The binder covered a largely helical surface of bacterial 2-C-methyl-D-erythritol 2,4-cyclodiphosphate synthase, where nonpolar side chains lay within a rim of charged ones.

Target sequence: MESKELFFSTIGQDSHRFLDSTTTEGVGIILGGVSIPFEKKMDANSDGDVVLHAITNAISGFTCRNILGAIADELCLVQGNKDSSLYLRIALENLSKLNAKVAHVSISIECKRPKLSPYIEEMRLSLANLLGVDGNHIGITATTGEGLTSFGKGEGIQVLAILTICQIQ

Starting binder, 69 residues: GDDDDDEDDAKNKAMIKAFKAAFKALNELKKKVKDGDDDAKKIVEDLMVALYIMYMDFKEARARADDDQ

A model of the two together, with the target as the first chain:
Amino acid sequence: MESKELFFSTIGQDSHRFLDSTTTEGVGIILGGVSIPFEKKMDANSDGDVVLHAITNAISGFTCRNILGAIADELCLVQGNKDSSLYLRIALENLSKLNAKVAHVSISIECKRPKLSPYIEEMRLSLANLLGVDGNHIGITATTGEGLTSFGKGEGIQVLAILTICQIQ
Amino acid sequence: GDDDDDEDDAKNKAMIKAFKAAFKALNELKKKVKDGDDDAKKIVEDLMVALYIMYMDFKEARARADDDQ
Repeated sequence: MESKELFFSTIGQDSHRFLDSTTTEGVGIILGGVSIPFEKKMDANSDGDVVLHAITNAISGFTCRNILGAIADELCLVQGNKDSSLYLRIALENLSKLNAKVAHVSISIECKRPKLSPYIEEMRLSLANLLGVDGNHIGITATTGEGLTSFGKGEGIQVLAILTICQIQ
Repeated sequence: GDDDDDEDDAKNKAMIKAFKAAFKALNELKKKVKDGDDDAKKIVEDLMVALYIMYMDFKEARARADDDQ
């Protein structure tokens, strides 16, 4: 029987607010696996990589197996795991067990500060490596949304990720 | 009955405790891996991924058993 490639769309979302406290030593935020200088911390149990979280949630939307949430919070708070890339690896393993892979990623970031344009290319390359996808298939756009939301007003970051999943039958 | 429910709760708590202890041990081992020892880091992380998936399988199996009651 001949194998057949099927393509599915899936969406994931995540957001985190910034803490009001500032810090200067070794501090920034991490987005898409890239450290970006910033004076505020994310209010998150993990390293706060909201881009990786959104992608992880998008994969869960296909596999129907939630990775982030109570289990991840439990392990972060009790066991000290801060590395968001670990949860992404778990999601990719679940995807692989279904004979599926990520074919394309489209990411929309709503964020006032920090300015993301200097880091977009580095994030694309980092995500390409983490996902095993050609960088030409990682698209990232960023907007302030004209300041109409709390994210556009600088209170936090929201990420939407749409993935195309290729599954072999 | 009631005895089955109490025994299942004790087994469930024991399994959760065992999973958490294993994650804690692996996380501590990850901290001890030398910087630049990518092979050792990968081994530890591979074990953490496998353990997480086993925990998800366990939680899902327990959820299905509860729904069948």

The target's I67, I71, L75, L86 and I90 formed the nonpolar patch, bordered by R65, E74, D83, R89 and E93. The binder met it with two helices. All structures and effects on binding were computed, not measured. Each mutant was made from, and compared with, the baseline, the best binder up to that point.

## Mutant 1

K24→H with N27→S tightened the binder's predicted hold on the target relative to the starting design. In binder helix 1, K24 and N27 had both hydrogen-bonded with the target's Q79, and N27 had also rested against G80 and N81. Neither replacement kept a steady contact, so the contacts did not explain the gain. Both substitutions entered the baseline.

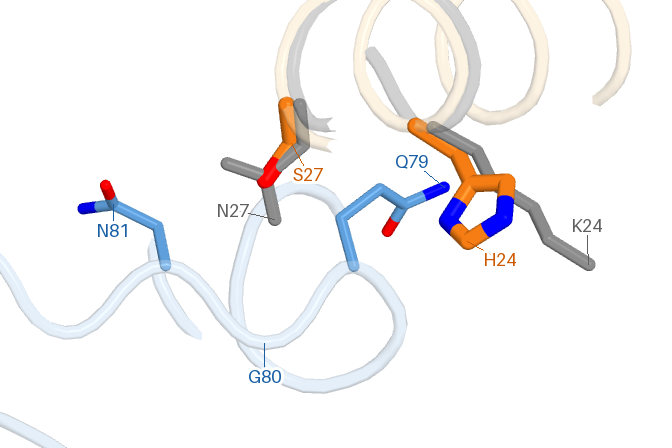
K24→H and N27→S near target Q79, G80 and N81, with old side chains gray, new ones orange and target residues blue. Only one of the repeated predictions is pictured each time, with dashes for its possible hydrogen bonds; the text goes by what most predictions agree on, which may be fewer bonds.

## Mutant 2

The Y52→M mutant was predicted to bind far less strongly than the baseline. In binder helix 2, Y52 had filled the nonpolar patch and hydrogen-bonded to the backbone of target I67 and A72. Methionine kept some packing but lost both bonds, and the binder shifted, suggesting that tyrosine had anchored it.

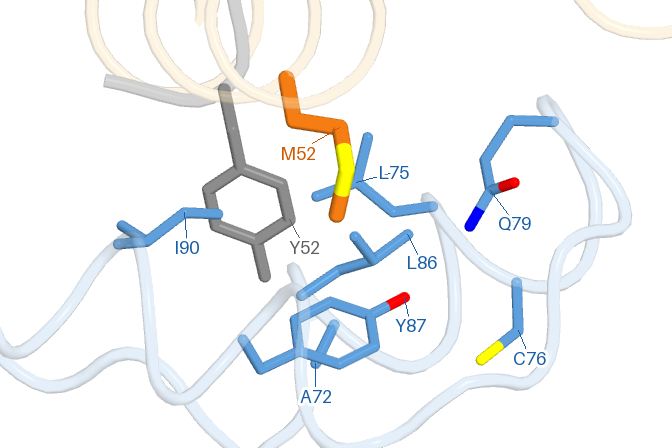
Y52→M with target A72, L75, L86, Y87 and I90.

## Mutant 3

Upon E45→A and E60→V, the modelled complex formed far less readily. These helix 2 glutamates had made salt bridges with target R89 and R65, respectively, which nonpolar side chains cannot do. No reliable placement of the binder emerged, and the two effects could not be separated.

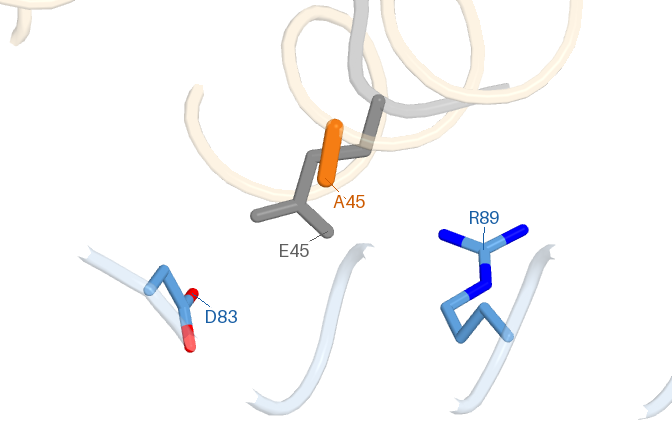
E45→A with target D83 and R89.

## Mutant 4

E45→F with E60→T left the predicted hold much looser. An aromatic ring and a short hydroxyl side chain replaced the same two charges, plausibly leaving both target arginines less well paired. The binder's position was again uncertain.

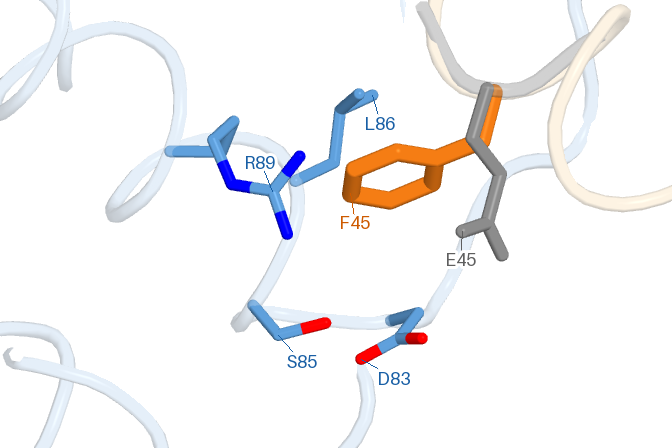
E45→F with target D83, S85, L86 and R89.

## Mutant 5

The Y52→D mutant was expected to bind far more weakly than the baseline, and no dependable binding arrangement was found. Aspartate was probably too short to reach the target backbone, and its charge would be costly to bury among the target's L75, L86 and I90.

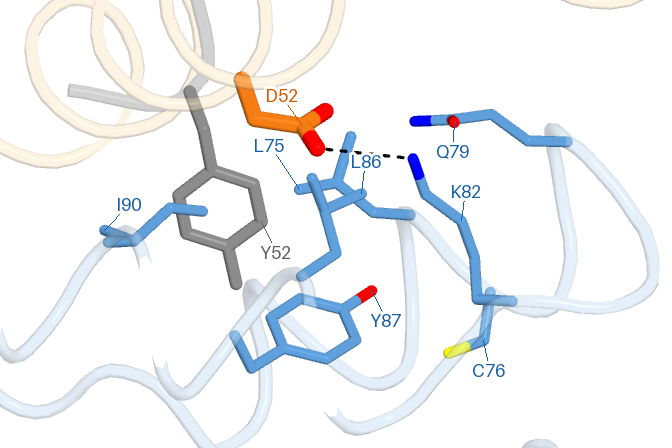
Y52→D with target L75, L86, Y87 and I90.

## Mutant 6

With E45→Y alone, the complex was predicted to form much less readily. Tyrosine hydrogen-bonded to target S85 and lay against L86 and R89, but the salt bridges from binder positions 45 and 46 to R89 disappeared, as did the one from binder K30 to target D83. The new contacts apparently could not replace charge pairing.

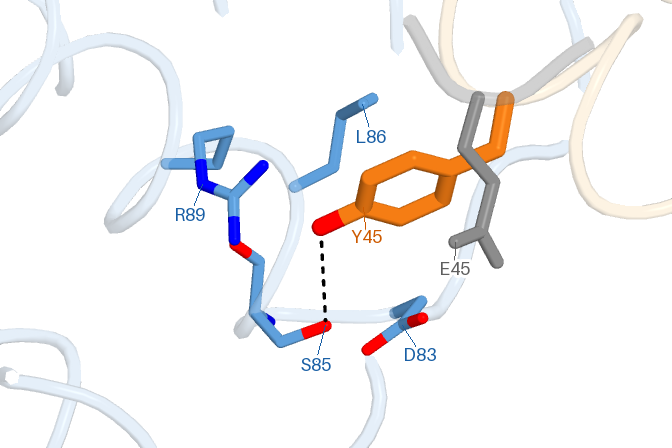
E45→Y with target D83, S85, L86 and R89.

## Mutant 7

K20→Y with V49→L greatly loosened the modelled hold. K20, in helix 1, had touched target E74, while V49, in helix 2, had fitted against target R89 and I90. Larger side chains may have crowded the interface, but no trustworthy complex emerged and neither substitution could be singled out.

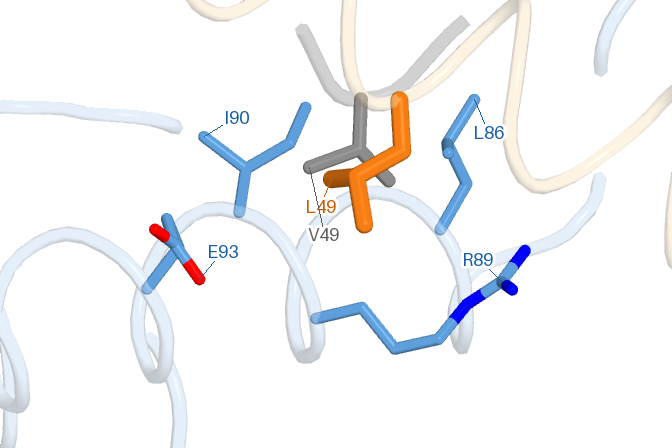
V49→L with target L86, R89, I90 and E93.

## Mutant 8

The E45→N mutant was predicted to bind less strongly than the baseline, though the drop was milder than with tyrosine. Asparagine touched target L86 and removed a like-charge approach to D83, but gave up the salt bridge to R89. That attraction seemed to outweigh the repulsion.

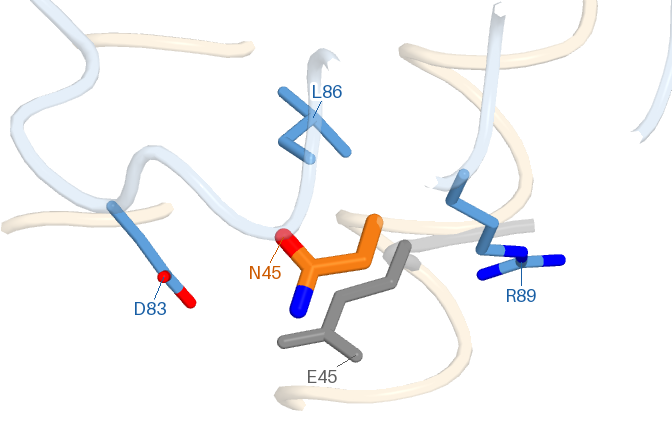
E45→N with target D83, L86 and R89.

## Mutant 9

Upon S27→F, the modelled complex formed about as readily as before. Serine had made no lasting contact, whereas phenylalanine lay against target G80 and N81. Covering this polar edge appeared to add little, and serine was retained.

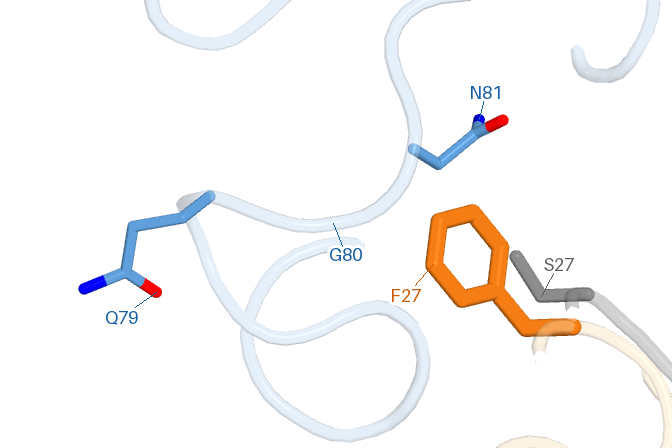
S27→F with target Q79, G80 and N81.

## Mutant 10

E60→M left the predicted hold far looser than the baseline's. Methionine only grazed target R65, with which glutamate had formed a salt bridge, and binder M56 also lost touch with that arginine. Position 60 thus appeared to need charge as well as length.

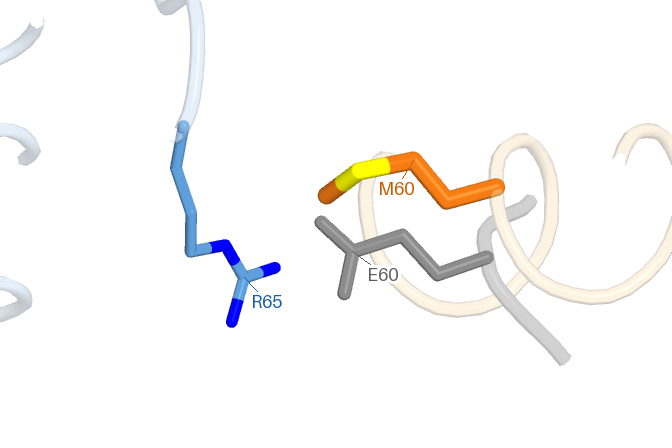
E60→M with target R65.

## Mutant 11

The mutant carrying E45→Y and D57→H was computed to bind far less strongly, and could not be placed with confidence. It removed acidic partners of target R89 and R65, respectively, both from helix 2. Because E45→Y had been strongly unfavorable alone, the histidine's contribution remained unclear.

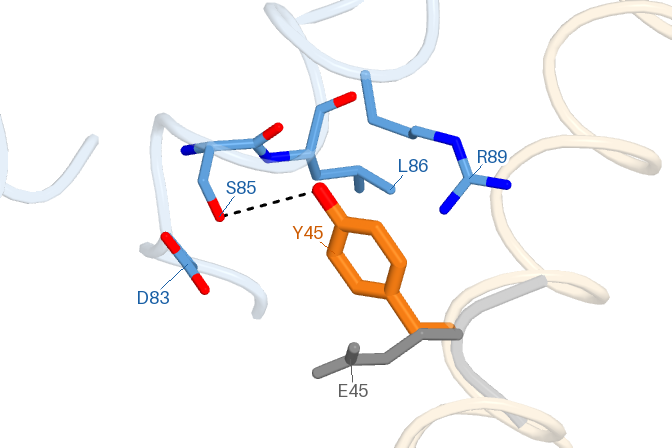
E45→Y with target D83, S85, L86 and R89.

## Mutant 12

After I53→Q, the complex was predicted to form far less readily. This helix 2 isoleucine had packed against target I90 and E93. Glutamine instead hydrogen-bonded to R65, N94 and the I90 backbone, while binder Y55 and M56 lost contact with target L75 and I71, respectively. Nonpolar packing was probably worth more here than the added bonds.

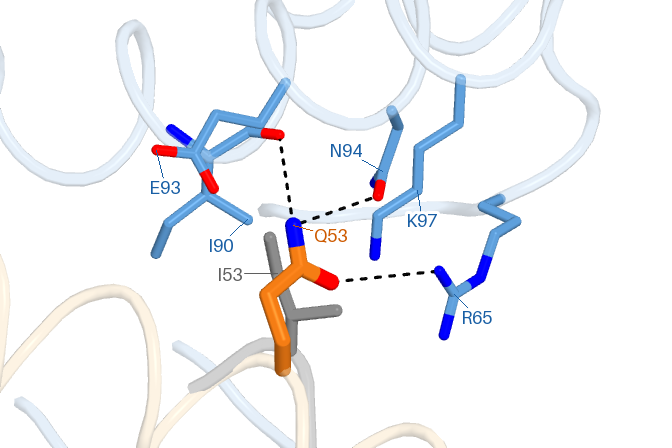
I53→Q with target R65, I90, E93, N94 and K97.

## Mutant 13

D57→Q sharply weakened the modelled hold. Aspartate had formed a salt bridge with target R65, which neutral glutamine scarcely reached. Together with E60→M, this suggested that one acidic partner was not enough for R65.

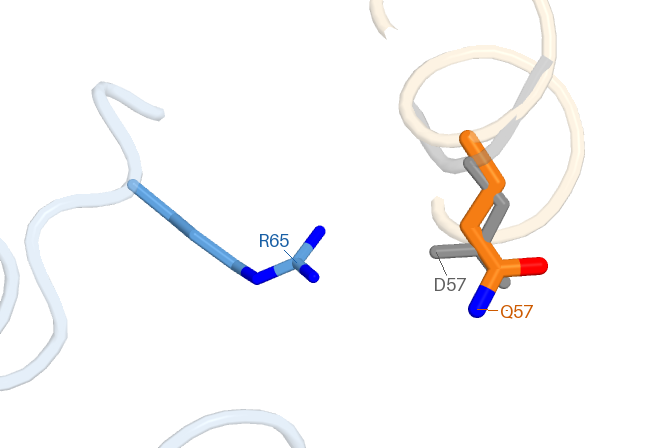
D57→Q with target R65.

## Mutant 14

The E45→P mutant was predicted to bind much more weakly than the baseline. Proline only brushed target L86 and R89, the binder moved, and its Y52 lost the hydrogen bond to the target's I67 backbone. Besides removing the charge, proline may have distorted helix 2.

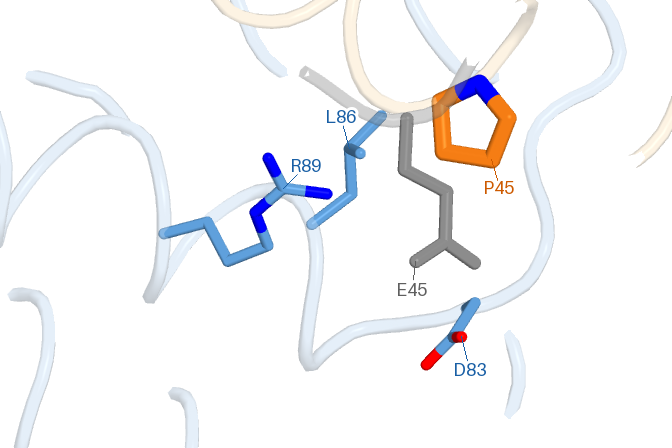
E45→P with target D83, L86 and R89.

## Mutant 15

Upon F23→W, the computed complex formed about as readily as the baseline's. In helix 1, phenylalanine had rested on target L75 and C76; tryptophan kept L75 and reached N81 and L86. The larger ring was accommodated without evident benefit and was not adopted.

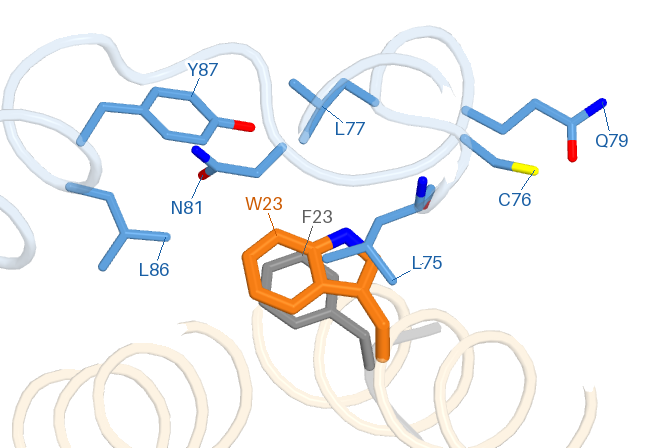
F23→W with target L75, C76, N81 and L86.

## Mutant 16

Y52→W with Y55→W left the predicted hold much looser. W52 still packed into the target's nonpolar patch but made neither backbone hydrogen bond. One helical turn away, W55 kept target L75 but lost I71 and the hydrogen bond to E74. Either missing hydroxyl, or the added bulk, could have been responsible.

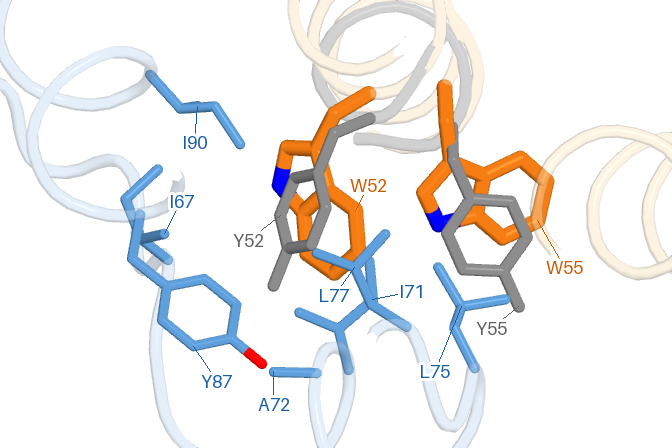
Y52→W and Y55→W with target I67, I71, A72, L75 and I90.

## Mutant 17

The F23→V mutant was expected to bind less strongly than the baseline. Valine retained target L75 and exchanged C76 for Q79, while the salt bridge from binder K30 to target D83 was lost. Since tryptophan had been tolerated, valine was probably too small to fill this space.

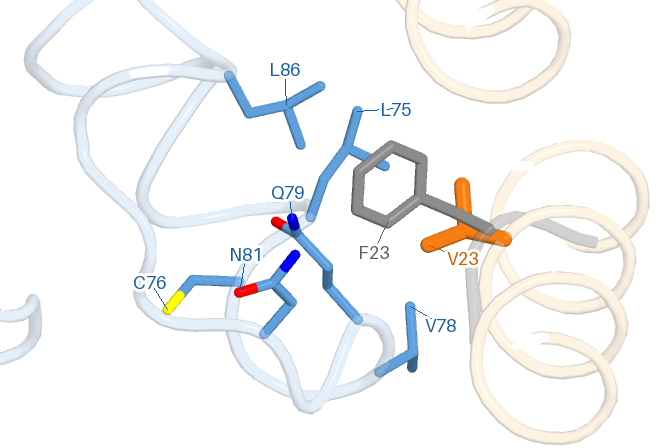
F23→V with target L75, C76 and Q79.

## Mutant 18

With H24→N and K30→R, the complex was predicted to form about as readily as before. In helix 1, asparagine touched target Q79, where histidine had had no steady partner, and arginine preserved lysine's salt bridge to target D83 while also packing against it. The chemistry changed little, and neither substitution was kept.

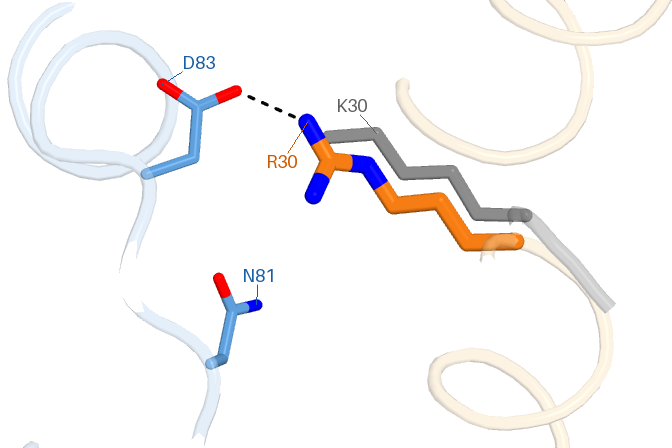
K30→R with target N81 and D83.

## Mutant 19

M56→Q made the predicted hold tighter than the baseline's. In helix 2, methionine had packed against target R65, I67 and I71. Glutamine kept R65 and I71 and added a hydrogen bond to N94, which plausibly suited this boundary between nonpolar and polar surface. Binder K30 also traded its salt bridge with target D83 for a hydrogen bond to N81. The substitution was carried forward.

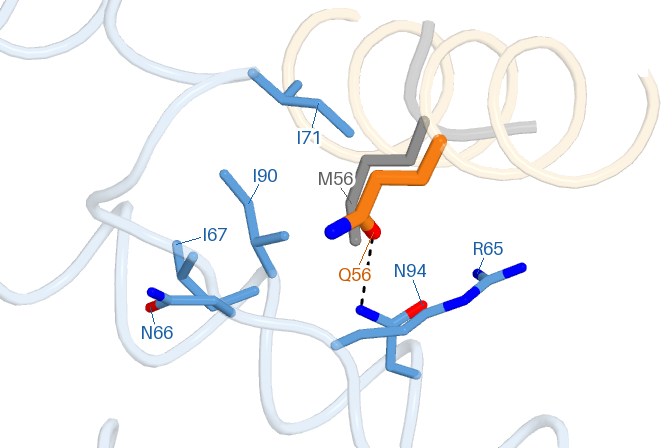
M56→Q with target R65, I67, I71 and N94.

## Final design and interface preferences

The best design carried K24→H, N27→S and M56→Q. Its interface was modelled with confidence, and it was predicted to bind more strongly than the starting design.

Final sequence: GDDDDDEDDAKNKAMIKAFKAAFHALSELKKKVKDGDDDAKKIVEDLMVALYIMYQDFKEARARADDDQ

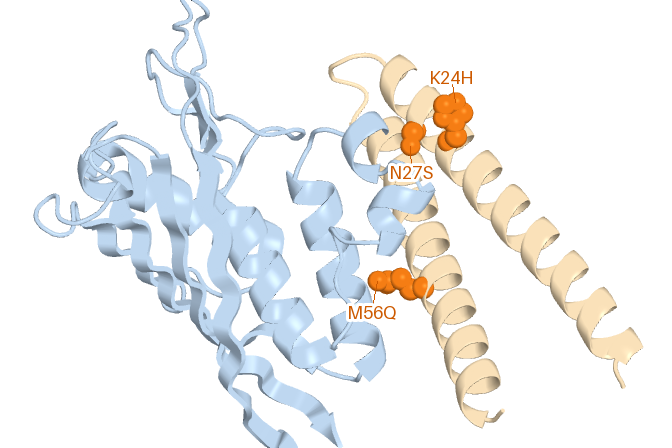
The final complex, with the target pale blue, the binder pale orange and side chains differing from the start as orange spheres.

The predictions favored an interface carried mainly by binder helix 2. Tyrosine at position 52 combined nonpolar packing with hydrogen bonds to the target's I67 and A72 backbone. Around it, isoleucine was preferred to glutamine at 53, whereas glutamine was preferred to methionine at 56, within reach of target N94. Binder V49 and Y55 added packing but were changed only in pairs, so their individual requirements remained unresolved. At the rim, the predictions favored acidic side chains at 45, facing target R89, and at 57 and 60, facing target R65. In helix 1, position 23 suited a large aromatic ring against target L75, while 24, 27 and 30 tolerated some variation.

The changes to avoid, by these predictions, were neutralizing any of those three acids, replacing Y52, making position 53 polar and shrinking position 23. Extra contacts did not compensate when they came at the cost of a salt bridge to either target arginine or of central packing.